# Side-chain edits in a minibinder against an integron gene cassette protein

An arginine on the last strand of the target, a bacterial integron gene cassette protein, meets the starting binder in several ways at once. Its backbone pairs with a binder strand, its long side chain lies against a helix, and its charged tip forms a salt bridge.

Target sequence: MRLKSFSILFLALALALGFYHPAYARKKLVRSHAAPSAPYGAWVKPKLRADRHALLLMLGGMQYADSVAYTLTYNAGPVAQGIQSSHNPEDGNTQKELVFGTCSGNDCVYHGNLNDMKLEVAITLKSGKTVIWRYVINP

Starting minibinder, 86 residues: MDEEWEFLERLSEADEDEAEELLEEFAEERGLDVEFEYDYGDDPDDYTINVKLSRDGDEQYYFSLDFDEDDADYPYFVVMRYPEDD

Here is the predicted structure of the unmutated complex.
């Protein structure tokens, strides 16, 4: 984790908010009773692995997809890193594991000082439409 | 110049109040309706803000901002989903 010069101020503000009124008091909601779901059929759901050394990328609704491409980029300190690959929807729904590092079998060396992590997933649907999911991730 | 990435980066550095203001401004500039939904888990510090920007009920953009177990005010995931124009 990288500390910036103003991180101490933000931490103090977060603690003050937590003491007076936990998340409930700060909520200003206009609720929609019709929550969006998977309006294109195909869907993308990333999740950080519990140790925060990899991204788990769940891809579903593959019966509606013609192609899937994904690109993960980040910096490891000053060094740019990237993973670009695809998924064949004919193989069905899947979970990809994008390790922030390099592995030889079960022996992994994880990158440190991660910053500027971005994921783009492009799914071309069988209808011909392409839908873009773009993520900024704070690992 | 990728306007969507620049906006998404601004969202990733915003706290909850700033994010709501940014999303309302983004929607107003484009003439879109905005709907916010807060989804809380069992832990009150873990929640998601789901945001739909629409025109005449048709989704133009969808955003999701995940706040969780870290003490930081920043979301740990910010997503923008949209159909690409031809």
């Amino acid at each position: 984790m990288r500390l910036k010069s103003f991180s101490i101020l933000f931490l103090a503000l977060a603690l003050a908010l937590g003491f007076y009124h936990p998340a409930y008091a700060r909520k200003k909601l206009v609720r929609s009773h019709a929550a969006p779901s998977a309006p294109y059929g195909a869907w993308v759901k990333p999740k950080l692995r519990a140790d925060r050394h990899a991204l788990l990328l769940m891809l579903g609704g593959m019966q509606y997809a013609d192609s899937v491409a994904y690109t993960l980029t980040y910096n490891a300190g000053p060094v740019a890193q990237g993973i670009q690959s695809s998924h064949n929807p004919e193989d069905g729904n899947t979970q990809k594991e994008l390790v922030f590092g390099t592995c030889s079998g079960n022996d992994c060396v994880y990158h440190g000082n991660l910053n500027d992590m971005k994921l783009e997933v492009a799914i071309t649907l069988k209808s011909g439409k392409t839908v873009i999911w773009r993520y900024v991730i704070n690992p | 110049m990728d306007e969507e990435w620049e906006f998404l980066e601004r969202l990733s550095e915003a706290d909850e109040d700033e994010a709501e203001e940014l999303l309302e401004e983004f929607a107003e500039e484009r003439g879109l309706d905005v709907e916010f939904e807060y989804d809380y888990g069992d832990d009150p510090d873990d929640y998601t803000i789901n945001v739909k920007l629409s025109r005449d009920g048709d989704e133009q953009y969808y955003f999701s901002l995940d706040f969780d177990e870290d003490d930081a005010d920043y979301p740990y995931f910010v997503v923008m989903r949209y159909p690409e124009d031809d």

This arginine is Arg134. The binder's fourth strand and flanking loops run beside the target from Thr130 to Asn138, while its first helix covers target Lys118 and Arg134 to Val136. Each round tests an edit on the template, meaning the best design so far. All structures and outcomes here are computed predictions, and real binding may differ.

## Round 1: M80L

Binder Met80, in the fourth strand, pairs its backbone with target Arg134. With leucine in its place, predicted binding is reduced. The pairing survives, and binder Pro83 gains a contact with target Tyr40, so the contacts do not explain the loss. A branched side chain may fit less comfortably here.

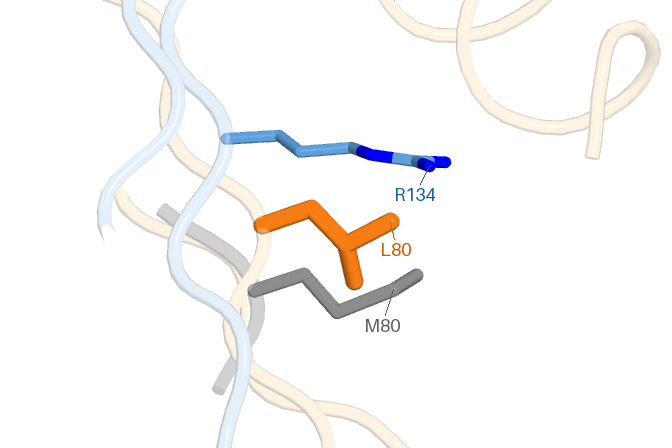
M80L beside target Arg134, with the old side chain in gray, the new one in orange and target residues in blue. Dashes in these pictures mark polar contacts in a single prediction; the text goes by what most predictions agree on, which may be fewer bonds.

## Round 2: E84D

Glu84, in the binder's tail, rests against target Thr130 and shares a backbone hydrogen bond with it. Shortening it to aspartate is expected to hurt. Both interactions persist and the charge is the same, which leaves the cause unclear, although glutamate's longer reach may matter.

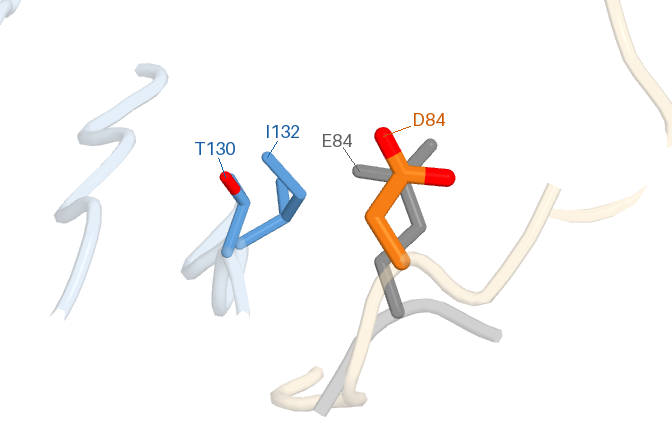
E84D with target Thr130 and Ile132.

## Round 3: M80W

Tryptophan replaces binder Met80, the backbone partner of target Arg134. The design is far less likely to bind, by the model. The binder shifts: Trp80 lies against target Pro39, Val131 and Trp133, binder Val79 takes over the pairing with Arg134, and binder Arg81 comes close to that arginine's like charge. The bulky ring appears to push the strand out of register. Together with the leucine result, this suggests a preference for a slim, flexible side chain.

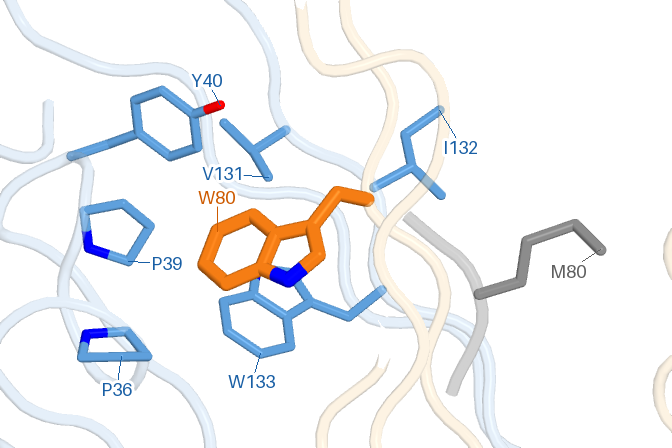
M80W, with the old binder laid onto the new pose, near target Pro39, Val131 and Trp133.

## Round 4: F36I

Phe36, in the binder's first strand, has no lasting contact with the target. Changing it to isoleucine is predicted to be deleterious. Ile36 makes no stable contact either, but the binder moves and its Pro75 and Tyr76 lose their hydrogen bonds to target Asn138. The phenyl ring may support the fold that positions those residues.

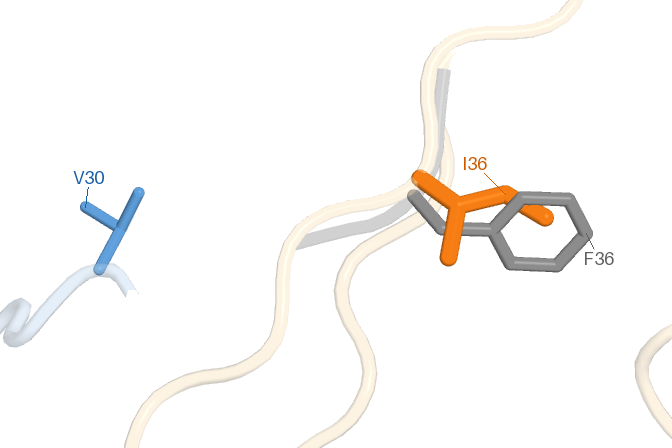
F36I near target Val30.

## Round 5: E59V

Binder Glu59, on the third strand, only grazes target Pro39 and Tyr40. Valine here makes the design far inferior by the score. Val59 finds no consistent partner, and the pose changes. Binder Tyr82 loses its packing on target Ile132 and its hydrogen bond to Arg134, while binder Glu84 unpairs from target Thr130. A charged or polar group may be needed here to keep the sheet oriented.

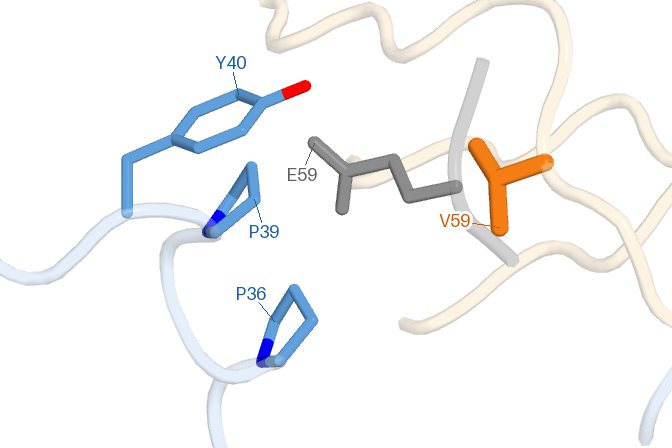
E59V with target Pro36, Pro39 and Tyr40.

## Round 6: D73L

Leucine replaces binder Asp73, which sits in the loop before the fourth strand without a regular target partner. Predicted binding is reduced. Leu73 brushes target Asn138, but the binder is displaced, breaking the bonds from its Pro75 and Tyr76 to that residue. Aspartate often stabilizes turns, and it may shape this loop in a way leucine cannot.

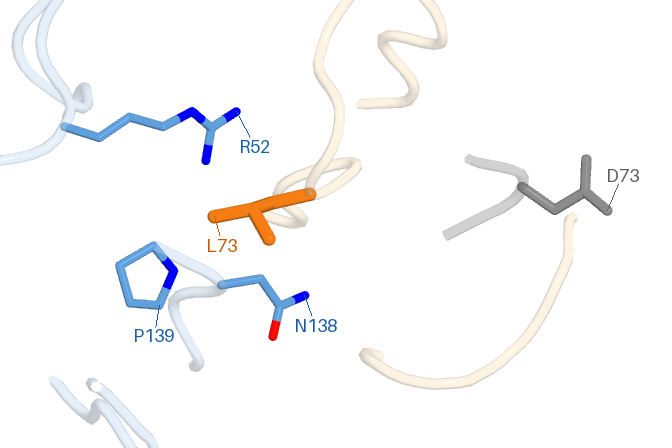
D73L, with the old binder laid onto the new pose, near target Arg52, Asn138 and Pro139.

## Round 7: F77M

Binder Phe77 projects from the fourth strand into a largely hydrophobic patch formed by target Pro46, Lys47, Leu48, Leu55 and Ile137. Methionine here is expected to help, and this design becomes the template. Met77 keeps Pro46 and Ile137, leaves the others and reaches target Tyr135, while binder Tyr74 settles against target Asn138. A flexible nonpolar chain probably fits beside the paired strands more easily than a rigid ring.

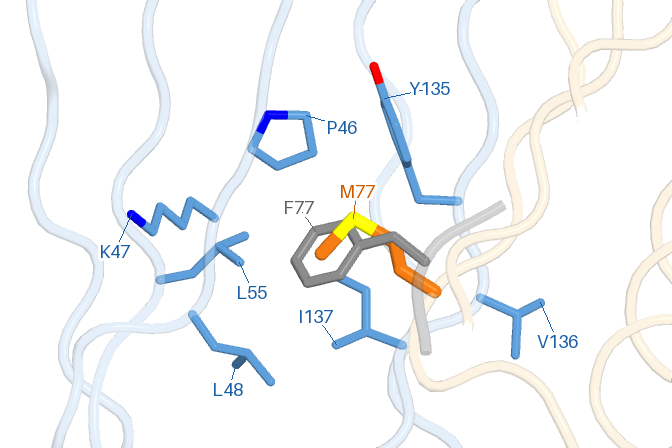
F77M among target Pro46, Lys47, Leu48, Leu55, Tyr135 and Ile137.

## Round 8: Y82F

In the new template, binder Tyr82 on the fourth strand meets target Ile132 through both backbone and side chain. Removing its hydroxyl is predicted to be neutral, so tyrosine stays. Phe82 preserves both interactions and also lies against target Arg134, while binder Glu59 gains a hydrogen bond to target Tyr40. The hydroxyl seems dispensable.

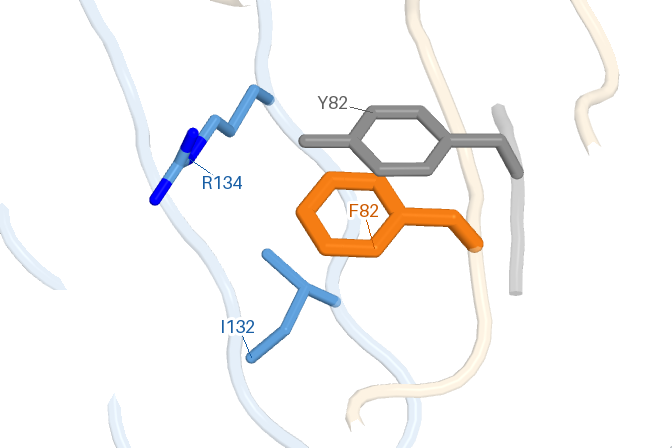
Y82F with target Ile132 and Arg134.

## Round 9: L8M

Leu8, on the binder's first helix, covers target Arg134, Tyr135 and Val136. With methionine, predicted binding is improved, and the edit joins F77M in the template. Met8 touches the same residues, so no new partner accounts for the gain. Its longer, unbranched chain may follow the surface of the target strand more closely.

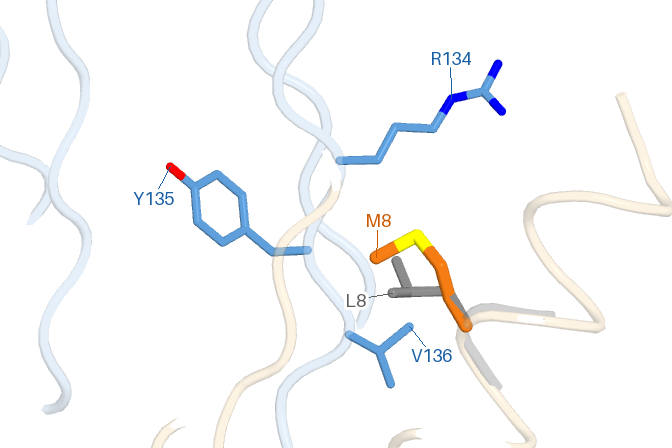
L8M against target Arg134, Tyr135 and Val136.

## Round 10: Y82L

Binder Tyr82 now pairs with target Ile132, packs against Ile132 and Arg134, and hydrogen bonds to the arginine. The leucine variant is less likely to bind, by the model. Leu82 retains the pairing and packing but lacks the bond to Arg134, and binder Glu84 loses its backbone link to target Thr130 as nearby contacts rearrange. Since phenylalanine is tolerated, the missing ring is a likelier cause than the missing hydroxyl.

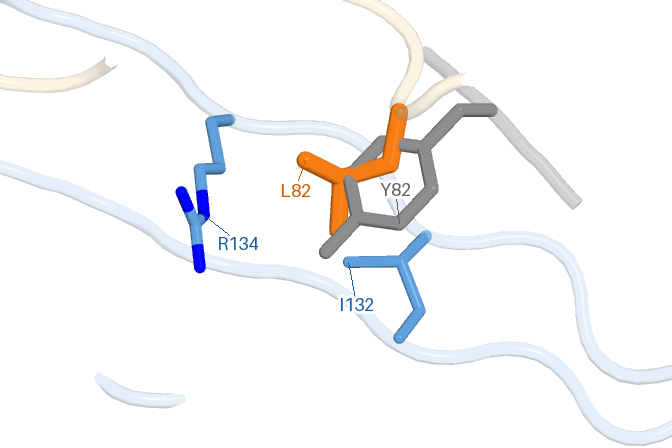
Y82L with target Ile132 and Arg134.

## Round 11: E59F

Phenylalanine replaces binder Glu59, which lightly touches target Tyr40. Predicted binding is greatly reduced. The ring finds no stable contact and the binder shifts, separating its Val79 from target Trp133 and its Arg81 from target Tyr40. Binder Tyr82 also loses its hydrogen bond to target Arg134. Small and large hydrophobic replacements fare alike, which points to the loss of the carboxylate more than to size.

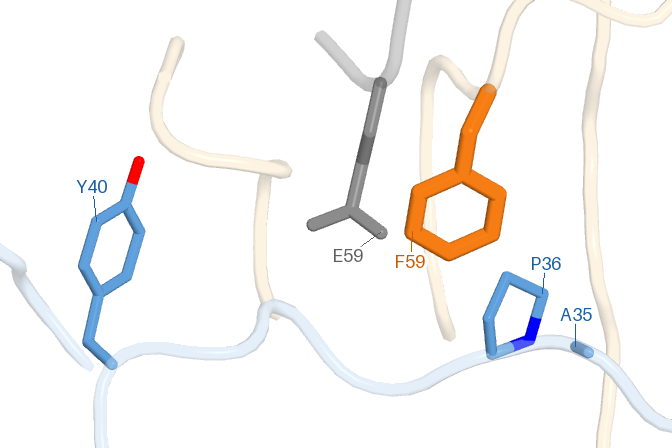
E59F near target Ala35, Pro36 and Tyr40.

## Round 12: Y76F

Binder Tyr76 begins the fourth strand, pairing its backbone with target Asn138. Phenylalanine here is predicted to be strongly deleterious. In the altered pose, Phe76 loses that pairing and merely skims target Val136 and Ile137. The bond from binder Ser12 to Asn138 disappears, as does the salt bridge from binder Asp71 to target Arg52. The hydroxyl may organize this end of the binder, though its target contacts do not show how.

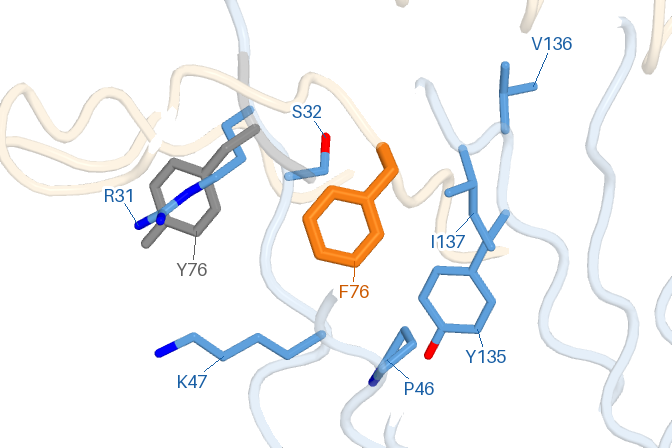
Y76F, with the old binder laid onto the new pose, near target Tyr135, Val136 and Ile137.

## Round 13: E4D

Glu4, on the binder's first helix, forms a salt bridge with target Arg134 in the template. Aspartate leaves predicted binding essentially unchanged and is not adopted. Asp4 scarcely reaches the arginine, and binder Tyr82 loses contact with it as well. This salt bridge appears to add little, perhaps because water competes for the charges.

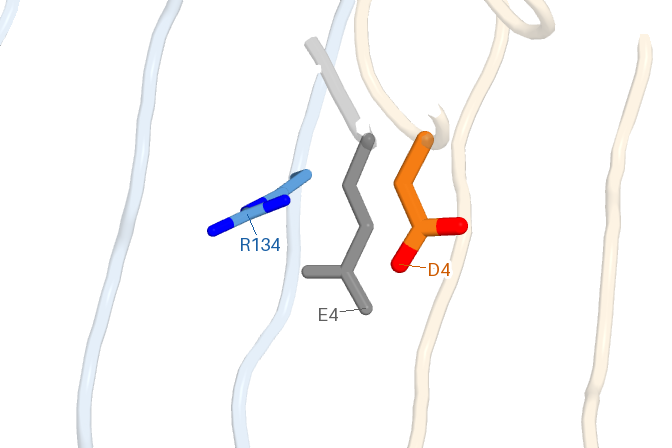
E4D beside target Arg134.

## Round 14: V79G

Binder Val79, midway along the fourth strand, sits against target Trp133 and Tyr135. Replacing it with glycine is predicted to be beneficial, and the edit enters the template. Gly79 has only faint contact with target Arg134 and Tyr135, and binder Arg81 leaves target Tyr40 and Val131. Elsewhere, binder Glu20 gains a salt bridge to target Arg26, binder Phe36 pairs with the backbone of target Leu29, and binder Met77 reaches target Lys47. Glycine usually destabilizes strands, but removing bulk here may let the two proteins settle together over a wider area.

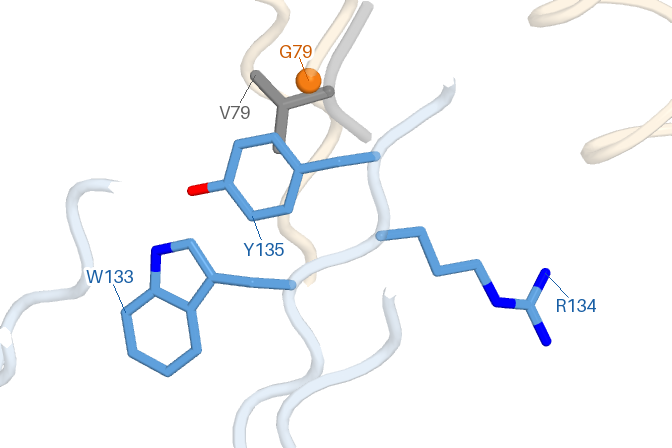
V79G with target Trp133, Arg134 and Tyr135.

## Round 15: P83N

Pro83 ends the binder's fourth strand and leans on target Tyr40. The asparagine variant is about level by the score, so proline remains. Asn83 makes only glancing contact with target Tyr40 and Lys129 to Val131, and binder Trp5 parts from target Tyr135. Proline's packing and rigidity both seem inessential.

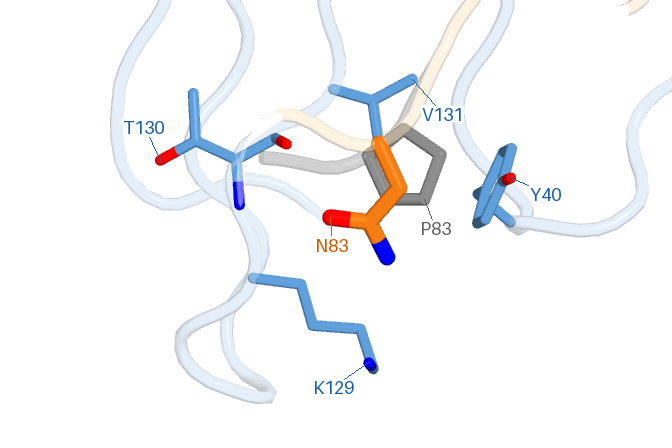
P83N near target Tyr40, Lys129, Thr130 and Val131.

## Round 16: Y38K

Binder Tyr38, on the first strand, lies against Lys28 in a target loop. Lysine is expected neither to help nor to hurt, and the template stands. Lys38 just reaches target Val30, and the salt bridge between binder Glu20 and target Arg26 is lost. Contacts with this basic loop may carry little weight individually.

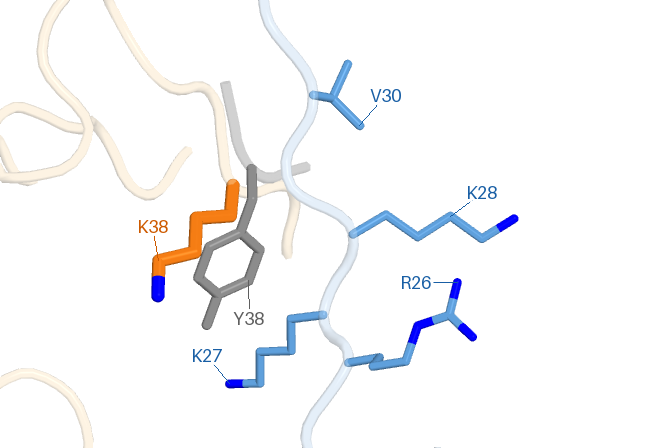
Y38K with target Arg26, Lys27, Lys28 and Val30.

## Round 17: D39K

Asp39, also on the binder's first strand, skirts target Ser32, His33 and Ala34. Reversing its charge with lysine leaves predicted binding about the same, and the edit is not kept. Lys39 grazes target Arg31 and Ala34, and binder Tyr38 gains target Lys27. The links from binder Phe36 to target Leu29 and from binder Asp71 to target Arg52 disappear, suggesting that these outlying contacts are exchangeable.

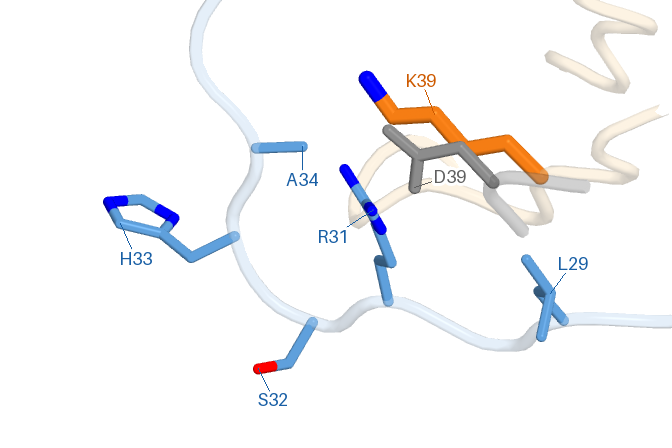
D39K near target Arg31, Ser32, His33 and Ala34.

## Round 18: E37Y

Tyrosine replaces binder Glu37, a first-strand residue in slight contact with target Arg31. The edit is predicted to be neutral and is left out. Tyr37 only brushes target Arg31 and Ala34. Binder Tyr62 gains target Pro36, while links to target Arg26 and Ser37 are among those lost. The ring apparently finds no pocket to fill.

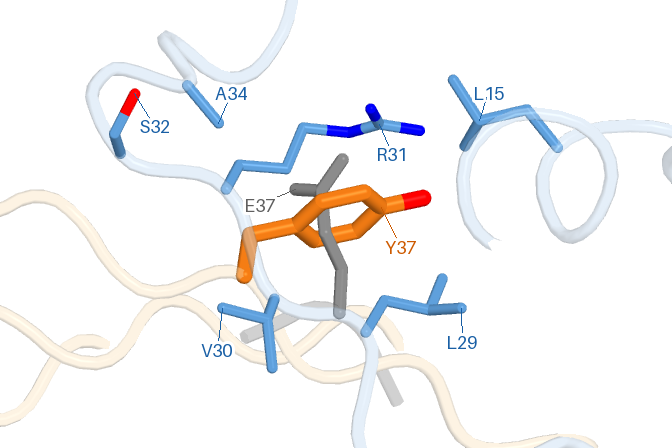
E37Y near target Leu29, Val30, Arg31 and Ala34.

## Round 19: P75R

Binder Pro75, just before the fourth strand, hydrogen bonds through its backbone to target Asn138. Arginine here is expected to hurt. That bond remains, but binder Asp71 loses its salt bridge to target Arg52, and binder Tyr74 and Glu84 come away from target Asn138 and Ile132, respectively. Proline probably stiffens the loop, and an added positive charge may also disturb the salt bridge.

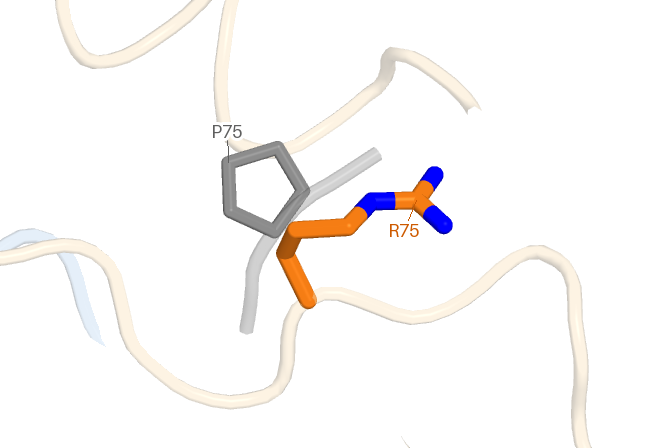
Close-up of the binder edit P75R.

## The final design: L8M+F77M+V79G

The best design carries the edits from rounds 7, 9 and 14. By the model, it is far more likely to bind than the starting design, and its interface is predicted with confidence.

Final sequence: MDEEWEFMERLSEADEDEAEELLEEFAEERGLDVEFEYDYGDDPDDYTINVKLSRDGDEQYYFSLDFDEDDADYPYMVGMRYPEDD

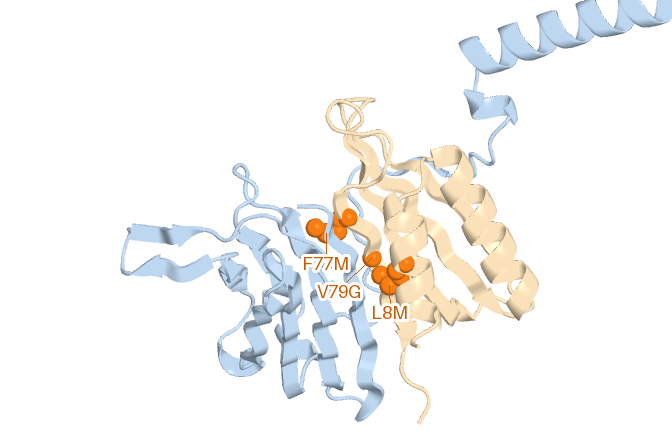
The whole final complex, with the target in pale blue, the binder in pale orange and the side chains that differ from the start as orange spheres.

## What this target wants from a binder

The predictions favor a binder strand paired in register with the target's last strand, with binder residues 76, 78, 80, 82 and 84 facing target Asn138, Val136, Arg134, Ile132 and Thr130. A helix completes the interface, laying binder Trp5 and Met8 over target Arg134 to Val136, while binder Asp2 and Glu9 offer negative charges to target Arg134 and Lys118.

Flexible, unbranched methionine is favored over the alternatives tried at binder positions 8, 77 and 80, and glycine over valine at 79. Position 82 does best with an aromatic ring, with or without a hydroxyl, whereas 76 strongly prefers tyrosine to phenylalanine and 84 prefers glutamate to aspartate. Positions 4, 37, 38, 39 and 83 tolerate the edits tested without gaining from them.

The predictions weigh most heavily against a bulky ring at binder position 80, hydrophobic residues in place of Glu59, and removal of the Tyr76 hydroxyl. They also favor keeping binder Phe36, Asp73 and Pro75, whose side chains have little contact with the target but appear to hold the pairing strand in position.